Predicted effects of substitutions in a minibinder for the AraC transcriptional regulator of the Pseudomonas syringae group

An arginine stands out in the site examined here: it pairs its positive charge with an aspartate of the binder, while much of the surrounding surface is aromatic or aliphatic. The site belongs to the Transcriptional regulator, AraC protein, from the Pseudomonas syringae group, and the binder is a 74-residue helical minibinder. All structures and all effects on binding described below come from a structure prediction model, not from laboratory measurement. Each candidate adds substitutions to the current lead, the best design so far, and replaces it only if it is predicted to bind better.

Target sequence: MTLQSKGSQFSDLHAWINANLSSDLSVSSLADFMKMSERTFARKYSEINSFTPSKMVEQIRLEASRHMLVTSRTPLKTIAIQCGLGSEATFIRSFVKNYAVTPGEYRARFRSNTGS
Starting binder sequence: SLEIYYALMFAPLAGDLEKMLEILKEPAESSEDFKKAYELLKEVKKKSGGKTDTPAFKLEAAEVSDKVYLIENQ

Here is the predicted structure of the unmutated complex.
Amino acid sequence: MTLQSKGSQFSDLHAWINANLSSDLSVSSLADFMKMSERTFARKYSEINSFTPSKMVEQIRLEASRHMLVTSRTPLKTIAIQCGLGSEATFIRSFVKNYAVTPGEYRARFRSNTGS
Amino acid sequence: SLEIYYALMFAPLAGDLEKMLEILKEPAESSEDFKKAYELLKEVKKKSGGKTDTPAFKLEAAEVSDKVYLIENQ
Repeated sequence: MTLQSKGSQFSDLHAWINANLSSDLSVSSLADFMKMSERTFARKYSEINSFTPSKMVEQIRLEASRHMLVTSRTPLKTIAIQCGLGSEATFIRSFVKNYAVTPGEYRARFRSNTGS
Repeated sequence: SLEIYYALMFAPLAGDLEKMLEILKEPAESSEDFKKAYELLKEVKKKSGGKTDTPAFKLEAAEVSDKVYLIENQ
């Protein structure tokens, strides 16, 4: 099986997650999308990834938030809601936990580096 | 390609910097954008001491990924 086929196996799931960031993306919801039990889904996902489905969802949400931070002036509260990252405070805490900078600081790094 | 996007998005979460570099090595030989990403990740590896689950590594990897993202979506 080619790597492209492996990507295709989960590419529909990843696309669906990106289209539904603000929805409930529990392991049970992901498993339902894949038409599997939670146990089967978690096992199959871990066979080609060394991280859990819940960590995958968190990473996809954080990546979407980063893209909004660097491409727009969307307020942090709106980004948090649209990316399913909770309240603005929860979003900031999760972002700092993962990157050691605030979302505002991250946004400024890209705008400052482009020379205004 | 999807493989390279997947590597840049998920391999930092897995803490497998060597796998990221391995996946990027061939594309870096035929694309200047991926060569830049490859070289930046080598620098991140050197700075991080090979630890990829740290916020410092995640920040630098995210910046590389988002710079590529902005170039591809201009």

The arginine is target Arg66, and its partner is binder Asp66. Two binder helices form the starting interface. On helix 1, Tyr5 hydrogen-bonds to target Glu63, Tyr6 meets His14, and Met9, Phe10 and Leu13 cover a patch including Phe51, Met56, Gln59 and Ile60. On helix 4, Lys58, Leu59, Ala62, Glu63, Asp66, Tyr69 and Leu70 run along Arg66, His67, Tyr99, Tyr106 and Phe110.

Candidate 1, L13E + K58T + D66H, is predicted to be unfavorable for binding, and the current lead stands. On helix 1, Leu13 packs against target Phe51, Lys55 and Gln59, whereas Glu13 holds no steady contact. On helix 4, Thr58 keeps Tyr99 but loses Asn98. His66 gives up the salt bridge with Arg66 for a hydrogen bond to Glu63, and the pose shifts. Histidine probably cannot replace the full negative charge that Arg66 had as a partner.

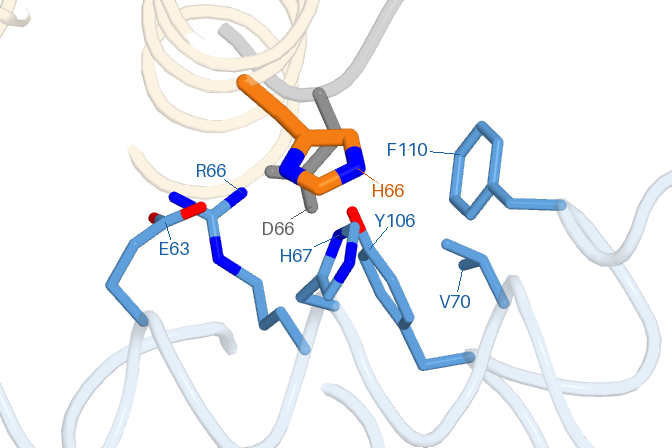
The target bound by the D66H variant, with the old side chain in gray, the new one in orange and target residues, including Glu63, Arg66, His67 and Tyr106, in blue. Throughout, dashed lines are the polar contacts of just the one model drawn; a bond that most other predictions lack is treated as absent in the text.

Candidate 2 is F10M + L70F. The target is expected to associate far less readily with this variant than with the current lead, which is retained. Phe10 on helix 1 packs against target His14, Phe51, Met56 and Ile60, and Leu70 on helix 4 against Val70 and Phe110. The model settles on no dependable arrangement for the variant, so its contacts cannot be read and the cause stays open.

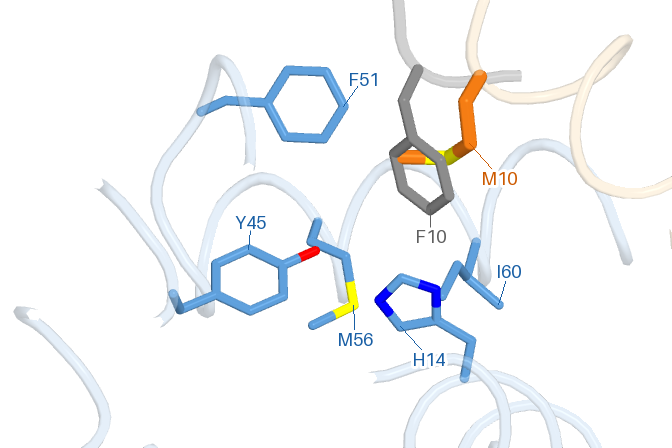
The target bound by the F10M variant, with target His14, Tyr45, Phe51, Met56 and Ile60 drawn.

As a variant of the current lead, candidate 3, F10I + L13V, is predicted to be a weaker binder of the target and is not carried forward. Both positions face the helix 1 patch. Ile10 only grazes target His14, Ile60 and Glu63, and Val13 rests on Gln59 and Tyr99, so neither keeps Phe51. The pose also shifts. The smaller side chains probably cover less of the nonpolar surface.

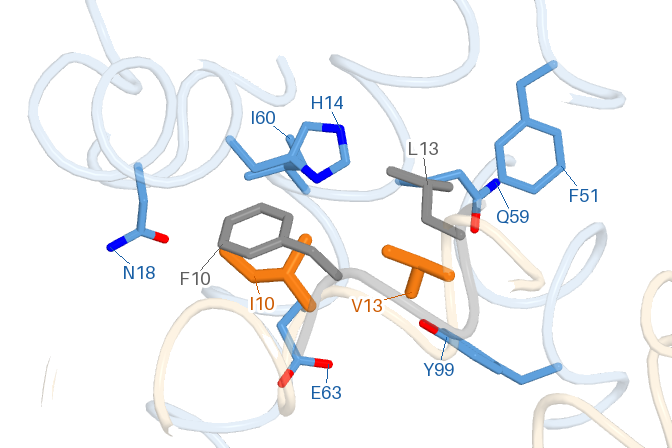
The target bound by the F10I + L13V variant, with the old binder laid onto the new pose and target residues including Phe51, Gln59, Ile60 and Tyr99 drawn.

When F10D + L59Q + L70Y is introduced as candidate 4, the modelled complex with the target is weaker, and the current lead stays. Asp10 leaves the Phe51 patch and forms a salt bridge with target Arg39. Gln59 replaces a leucine that packed on Tyr99, Val101 and Tyr106, and it makes only a faint contact with Thr90. Tyr70 lightly touches Phe51 and Lys55. The binder sits in a different pose altogether, perhaps because a charged side chain at position 10 suits a nonpolar patch poorly.

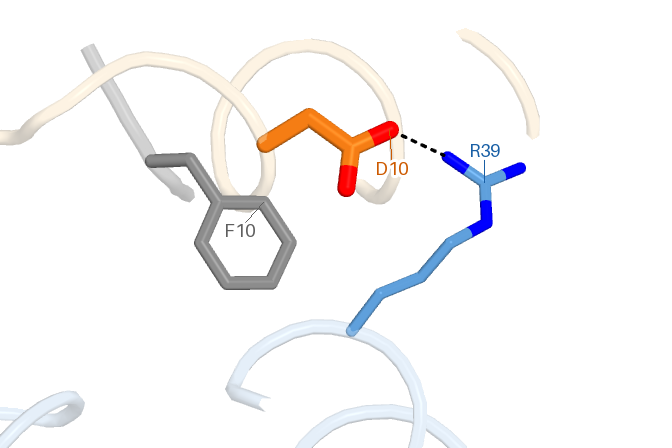
The target bound by the F10D variant, with the old binder laid onto the new pose and target Arg39 drawn.

Candidate 5, F10Y + K58Y + Y69L, is predicted to be highly unfavorable for binding, and the current lead is kept. Phe10 covers the Phe51 patch, Lys58 packs on target Asn98 and Tyr99, and Tyr69 packs on His67. With the three substitutions the predicted pose is unreliable. Tyr10 would bring a polar hydroxyl to a largely nonpolar patch, which may contribute, but the three effects cannot be separated.

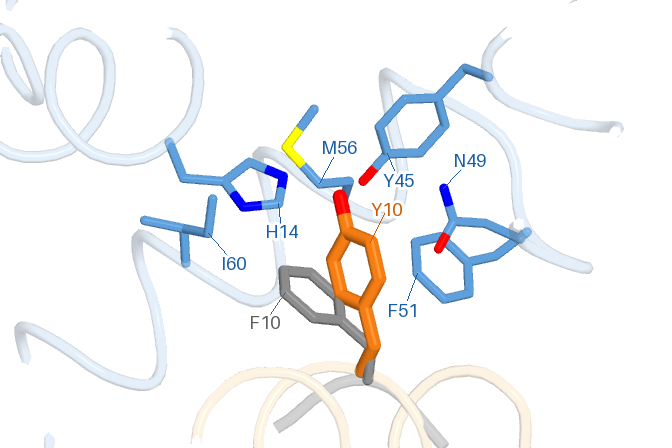
The target bound by the F10Y variant, laid onto the earlier design's pose, with target residues including His14, Phe51, Met56 and Ile60 drawn.

Candidate 6 is F10M + P12G + E63M. The target is expected to associate more readily with this variant than with the current lead, and the candidate takes its place. Met10 keeps target Phe51 and Met56 but drops His14 and Ile60. Position 12, also on helix 1, has no steady contact before or after. On helix 4, Met63 loses the salt bridge that Glu63 made with Arg109, yet packs on Tyr106, Arg109, Phe110 and Asn113. A nonpolar side chain may suit the aromatic pair Tyr106 and Phe110, though the gain belongs to the set.

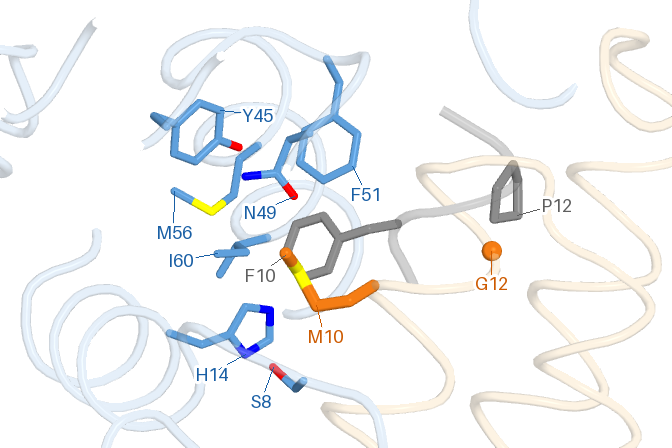
The target bound by the F10M + P12G variant, with target residues including His14, Phe51, Met56 and Ile60 drawn.

As a variant of the current lead, candidate 7, Y6F + L70F, is predicted to be a stronger binder of the target and becomes the new lead. Phe6 on helix 1 packs on target Ser11 as well as His14. Phe70 on helix 4 extends from Phe110 to His67, Val70 and Thr71. The larger ring at position 70 probably covers more surface. L70F also occurs in candidate 2, alongside F10M but in a different background, so its value appears to depend on context.

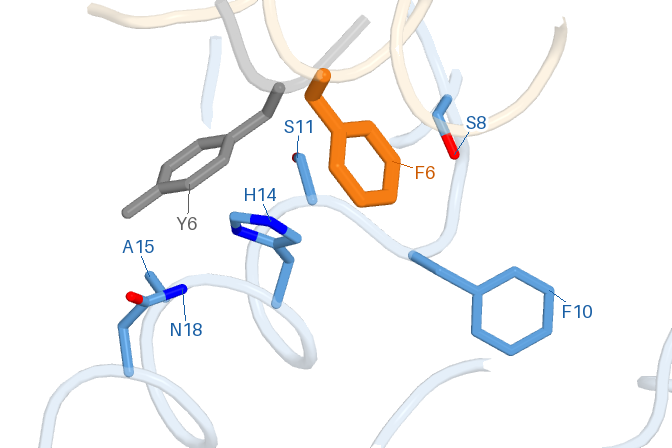
The target bound by the Y6F variant, with target residues including Ser11, His14, Ala15 and Asn18 drawn.

When Y5Q + A14V + D66M + K67D is introduced as candidate 8, the modelled complex with the target is much weaker, and the current lead stands. Gln5 loses the hydrogen bond to target Glu63 and barely reaches it. Val14 gains packing on Phe51, and Asp67 keeps only a light touch on Phe110. Met66 packs on His67, Val70 and Phe110 but forfeits the salt bridge with Arg66 and the hydrogen bonds to His67 and Tyr106. An uncharged methionine cannot balance Arg66, a likely part of the loss.

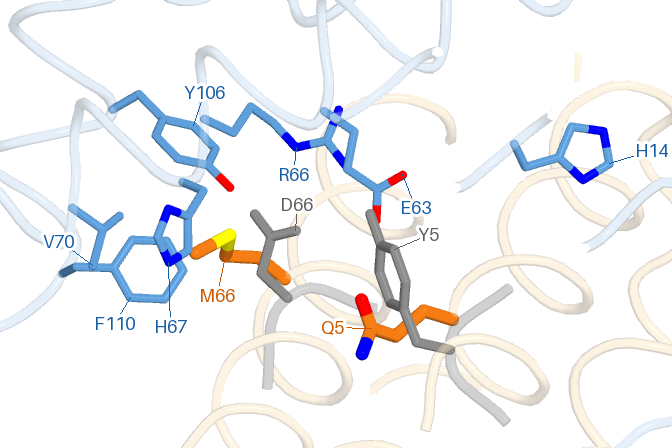
The target bound by the Y5Q + D66M variant, with target residues including Glu63, Arg66, His67 and Tyr106 drawn.

Candidate 9, E3Q + L13I + A62H + F70E, is predicted to be highly unfavorable for binding and is set aside. Position 3 has no steady contact in the current lead. Leu13 packs on target Phe51 and Gln59, Ala62 on Arg66 and Tyr99, and Phe70 on His67, Val70, Thr71 and Phe110. No trustworthy pose emerges for the variant. Placing a charge at position 70, where a ring met nonpolar neighbors, is a plausible but unisolated cause.

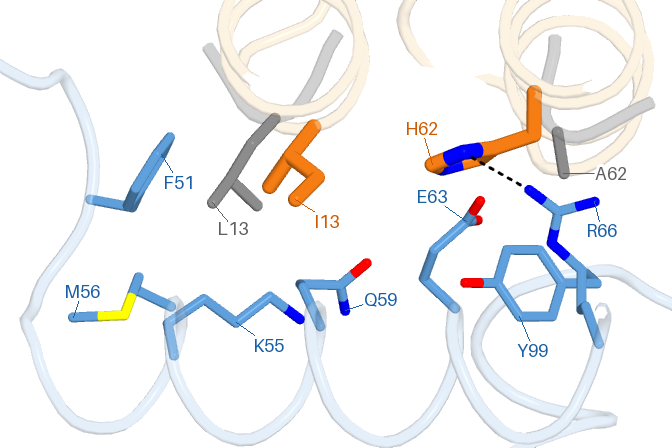
The target bound by the L13I + A62H variant, with target residues including Phe51, Gln59, Arg66 and Tyr99 drawn.

Candidate 10 is P27A + S30K + T52I + E60A. The target is expected to associate more readily with this variant than with the current lead, which it replaces. Positions 27 and 30 on helix 2 and position 52 in a loop touch nothing steadily, and Glu60 on helix 4 only brushed target Arg109. Phe6 gains Ala15, Asn18 and Ile60, while Pro55 loses Tyr99 and Met63 loses Tyr106 and Asn113. These mixed changes do not clearly explain the gain.

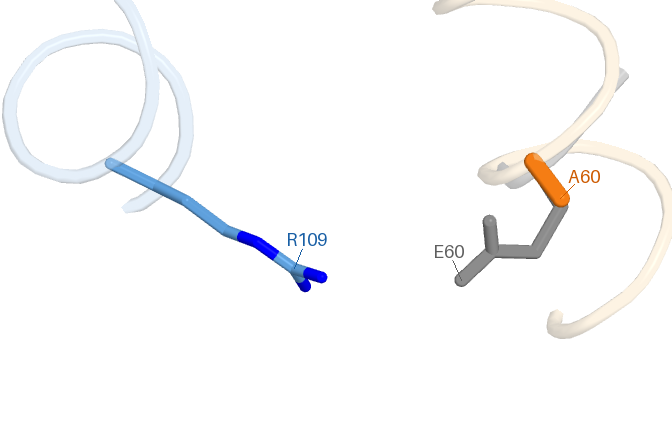
The target bound by the E60A variant, with target Arg109 drawn.

As a variant of the current lead, candidate 11, L13V + D66K, is predicted to be a much weaker binder of the target, so the lead is unchanged. Leu13 packs on target Phe51, Lys55, Met56 and Gln59, and Asp66 holds its salt bridge with Arg66 and hydrogen bonds to His67 and Tyr106. The variant has no reliable pose. Lysine would set a positive charge against Arg66, a likely source of repulsion.

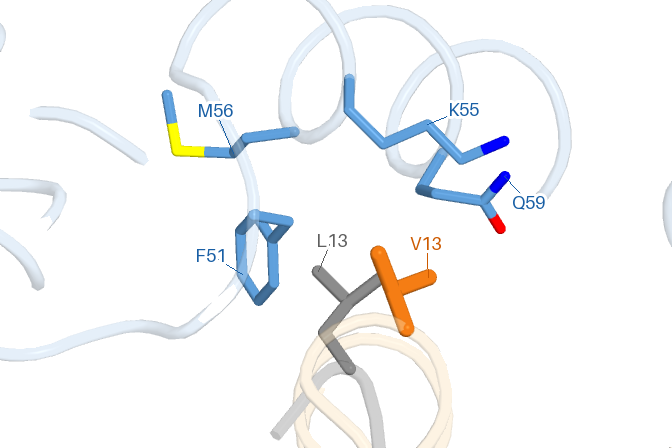
The target bound by the L13V variant, with target Phe51, Lys55, Met56 and Gln59 drawn.

When Y5Q + F6L + L59W is introduced as candidate 12, the modelled complex with the target is much weaker, and the current lead remains. Tyr5 hydrogen-bonds to target Glu63, Phe6 packs on His14, Ala15, Asn18 and Ile60, and Leu59 packs on Val101 and Tyr106. The model gives no dependable placement for their replacements. The much larger tryptophan may not fit where leucine did, but nothing here isolates it.

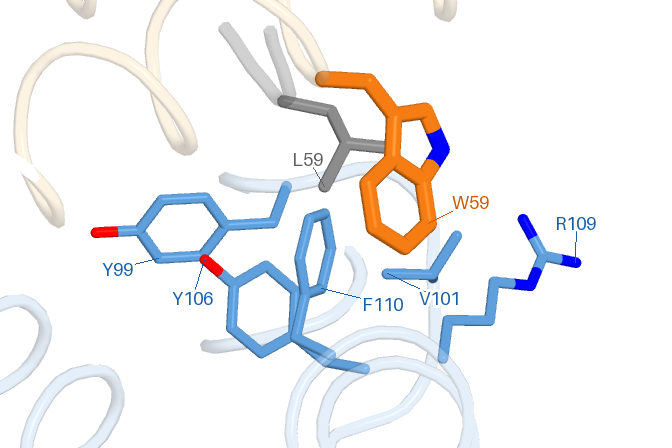
The target bound by the L59W variant, with target residues including Tyr99, Val101, Tyr106 and Phe110 drawn.

Candidate 13, F34W + F70L + N73S, is predicted to be unfavorable for binding, and the current lead is retained. Trp34 on helix 3 gains target Thr114, and position 73 in a loop stays without contact. Leu70 keeps Thr71 and gains Phe110 but loses His67 and Val70. The pose shifts: Glu18 gains a salt bridge with Arg109, while Tyr5 loses Glu63 and His67. The smaller leucine probably covers less than the phenylalanine ring.

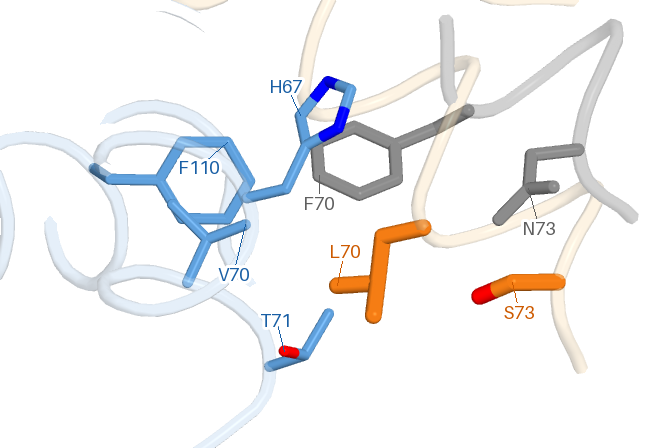
The target bound by the F70L + N73S variant, with target His67, Val70, Thr71 and Phe110 drawn.

Candidate 14 is A62S + Y69M. The target is expected to associate far less readily with this variant than with the current lead, which stands. On helix 4, the backbone of Ala62 hydrogen-bonds to target Arg66 while the residue packs on Arg66 and Tyr99, and Tyr69 packs on His67. The predicted pose is unreliable, and the earlier contacts do not explain so large a loss from two modest substitutions.

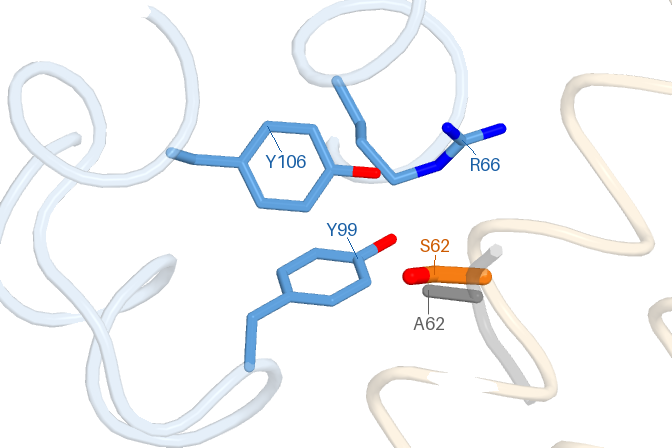
The target bound by the A62S variant, with target Arg66, Tyr99 and Tyr106 drawn.

As a variant of the current lead, candidate 15, M10F + K58S + A62V, is predicted to be a much weaker binder of the target and is not adopted. M10F restores the original residue where Met10 packs on target His14, Phe51 and Met56. Lys58 only brushes Asn98 and Tyr99, and Ala62 lies against Arg66 and Tyr99. No confident arrangement is found. The bulkier valine may crowd position 62, but the share of each substitution is unknown.

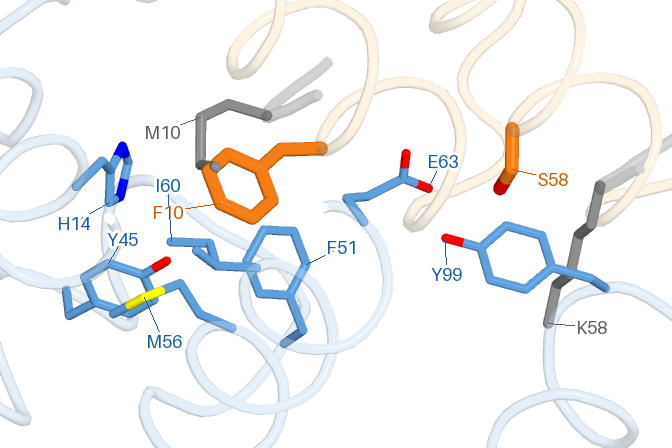
The target bound by the M10F + K58S variant, with target residues including His14, Phe51, Met56 and Tyr99 drawn.

When D66W + Y69T + F70W is introduced as candidate 16, the modelled complex with the target is much weaker, and the current lead is kept. The three neighboring helix 4 positions supply the salt bridge with target Arg66 and the packing on His67, Val70 and Thr71. The variant's pose cannot be trusted. Tryptophan at position 66 carries no negative charge for Arg66, which probably matters.

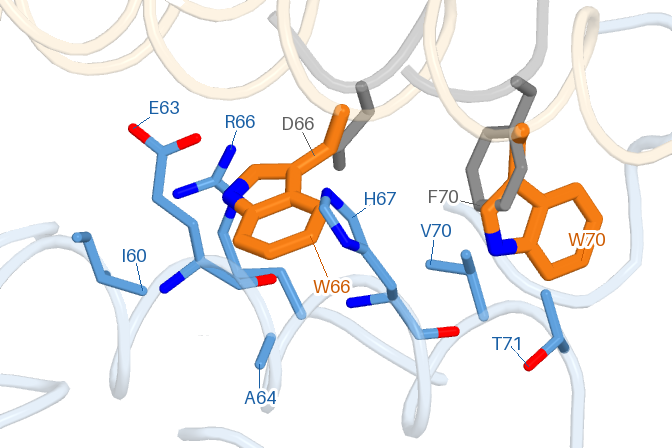
The target bound by the D66W + F70W variant, laid onto the earlier design's pose, with target residues including Arg66, His67, Val70 and Thr71 drawn.

Candidate 17, K58E + L59V, is predicted to be highly unfavorable for binding, and the current lead stands. Glu58 packs on target Tyr99. Val59 reaches Phe110 but gives up Val101 and Tyr106, and Phe70 loses His67 and Val70. The shorter valine probably covers less surface than leucine, though the charge reversal at position 58 comes with it.

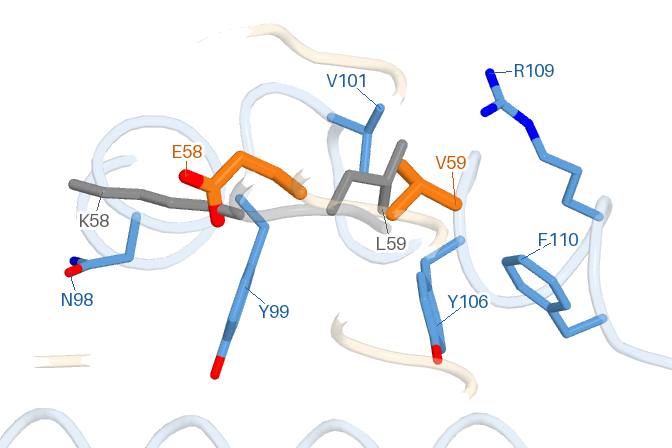
The target bound by the K58E + L59V variant, with target residues including Tyr99, Val101, Tyr106 and Phe110 drawn.

Candidate 18 is L8F + A37V + A56E. The target is expected to associate more readily with this variant than with the current lead, and the candidate succeeds it. Positions 8, 37 and 56, on helices 1, 3 and 4, have no steady contact before or after. Elsewhere, Leu59 gains target Phe110, and Asp66 adds packing on Arg66 and His67. Any benefit must be indirect, and the contacts do not show how it arises.

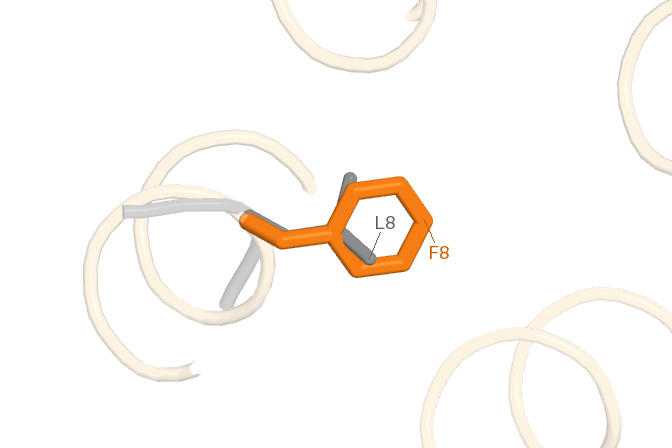
The target bound by the L8F variant, with no target residue close enough to be drawn.

As a variant of the current lead, candidate 19, Y5A + F6L + L13F + A60K, is predicted to be a much weaker binder of the target and is rejected. Ala5 barely touches target Glu63, and Leu6 barely touches His14. Phe13 keeps Phe51 and Gln59 but loses Lys55 and Met56, while Lys60 makes no contact. Met9 also loses Gln59, and Ser65 its hydrogen bond to Glu63. Losing two aromatic side chains on helix 1 probably removes much of the packing there.

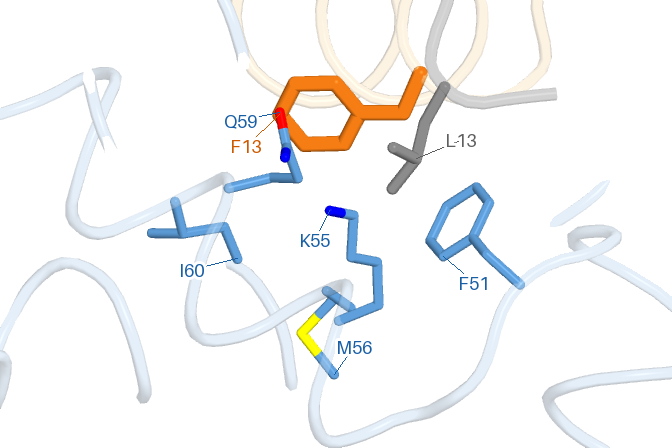
The target bound by the L13F variant, with target residues including Phe51, Lys55, Met56 and Gln59 drawn.

Candidate 18 is therefore the final lead, and it is predicted to bind far better than the starting design. It combines Y6F, L8F, F10M, P12G, P27A, S30K, A37V, T52I, A56E, E60A, E63M and L70F.

Final binder sequence: SLEIYFAFMMAGLAGDLEKMLEILKEAAEKSEDFKKVYELLKEVKKKSGGKIDTPEFKLAAAMVSDKVYFIENQ

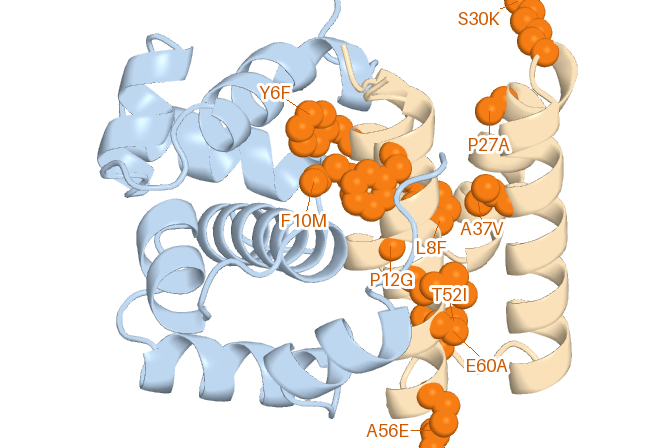
The whole final complex, with the target in pale blue, the binder in pale orange and the side chains that differ from the start as orange spheres.

The predictions favor a binder that meets this target with two helices. On helix 1, they favor tyrosine at position 5 for target Glu63, phenylalanine at 6 beside His14, and leucine at 13 over Phe51, Lys55, Met56 and Gln59; glutamate, valine, isoleucine and phenylalanine at 13 all appear only in weaker candidates. Position 10 calls for a large nonpolar side chain, with methionine favored in the final background. On helix 4, aspartate at 66 is the clearest polar requirement, since histidine, methionine, lysine and tryptophan there all accompany losses, as expected opposite Arg66. Leucine at 59, alanine at 62, tyrosine at 69 and phenylalanine at 70 are likewise best kept, and methionine at 63 suits Tyr106 and Phe110. What to avoid is charge at positions 10, 13 and 70, and the loss of the acid at 66. These lessons stay provisional, because every candidate combines substitutions and none isolates a single position. Two of the gains come largely or wholly from positions away from the interface, so residues outside it also deserve attention, even where the contacts cannot say why.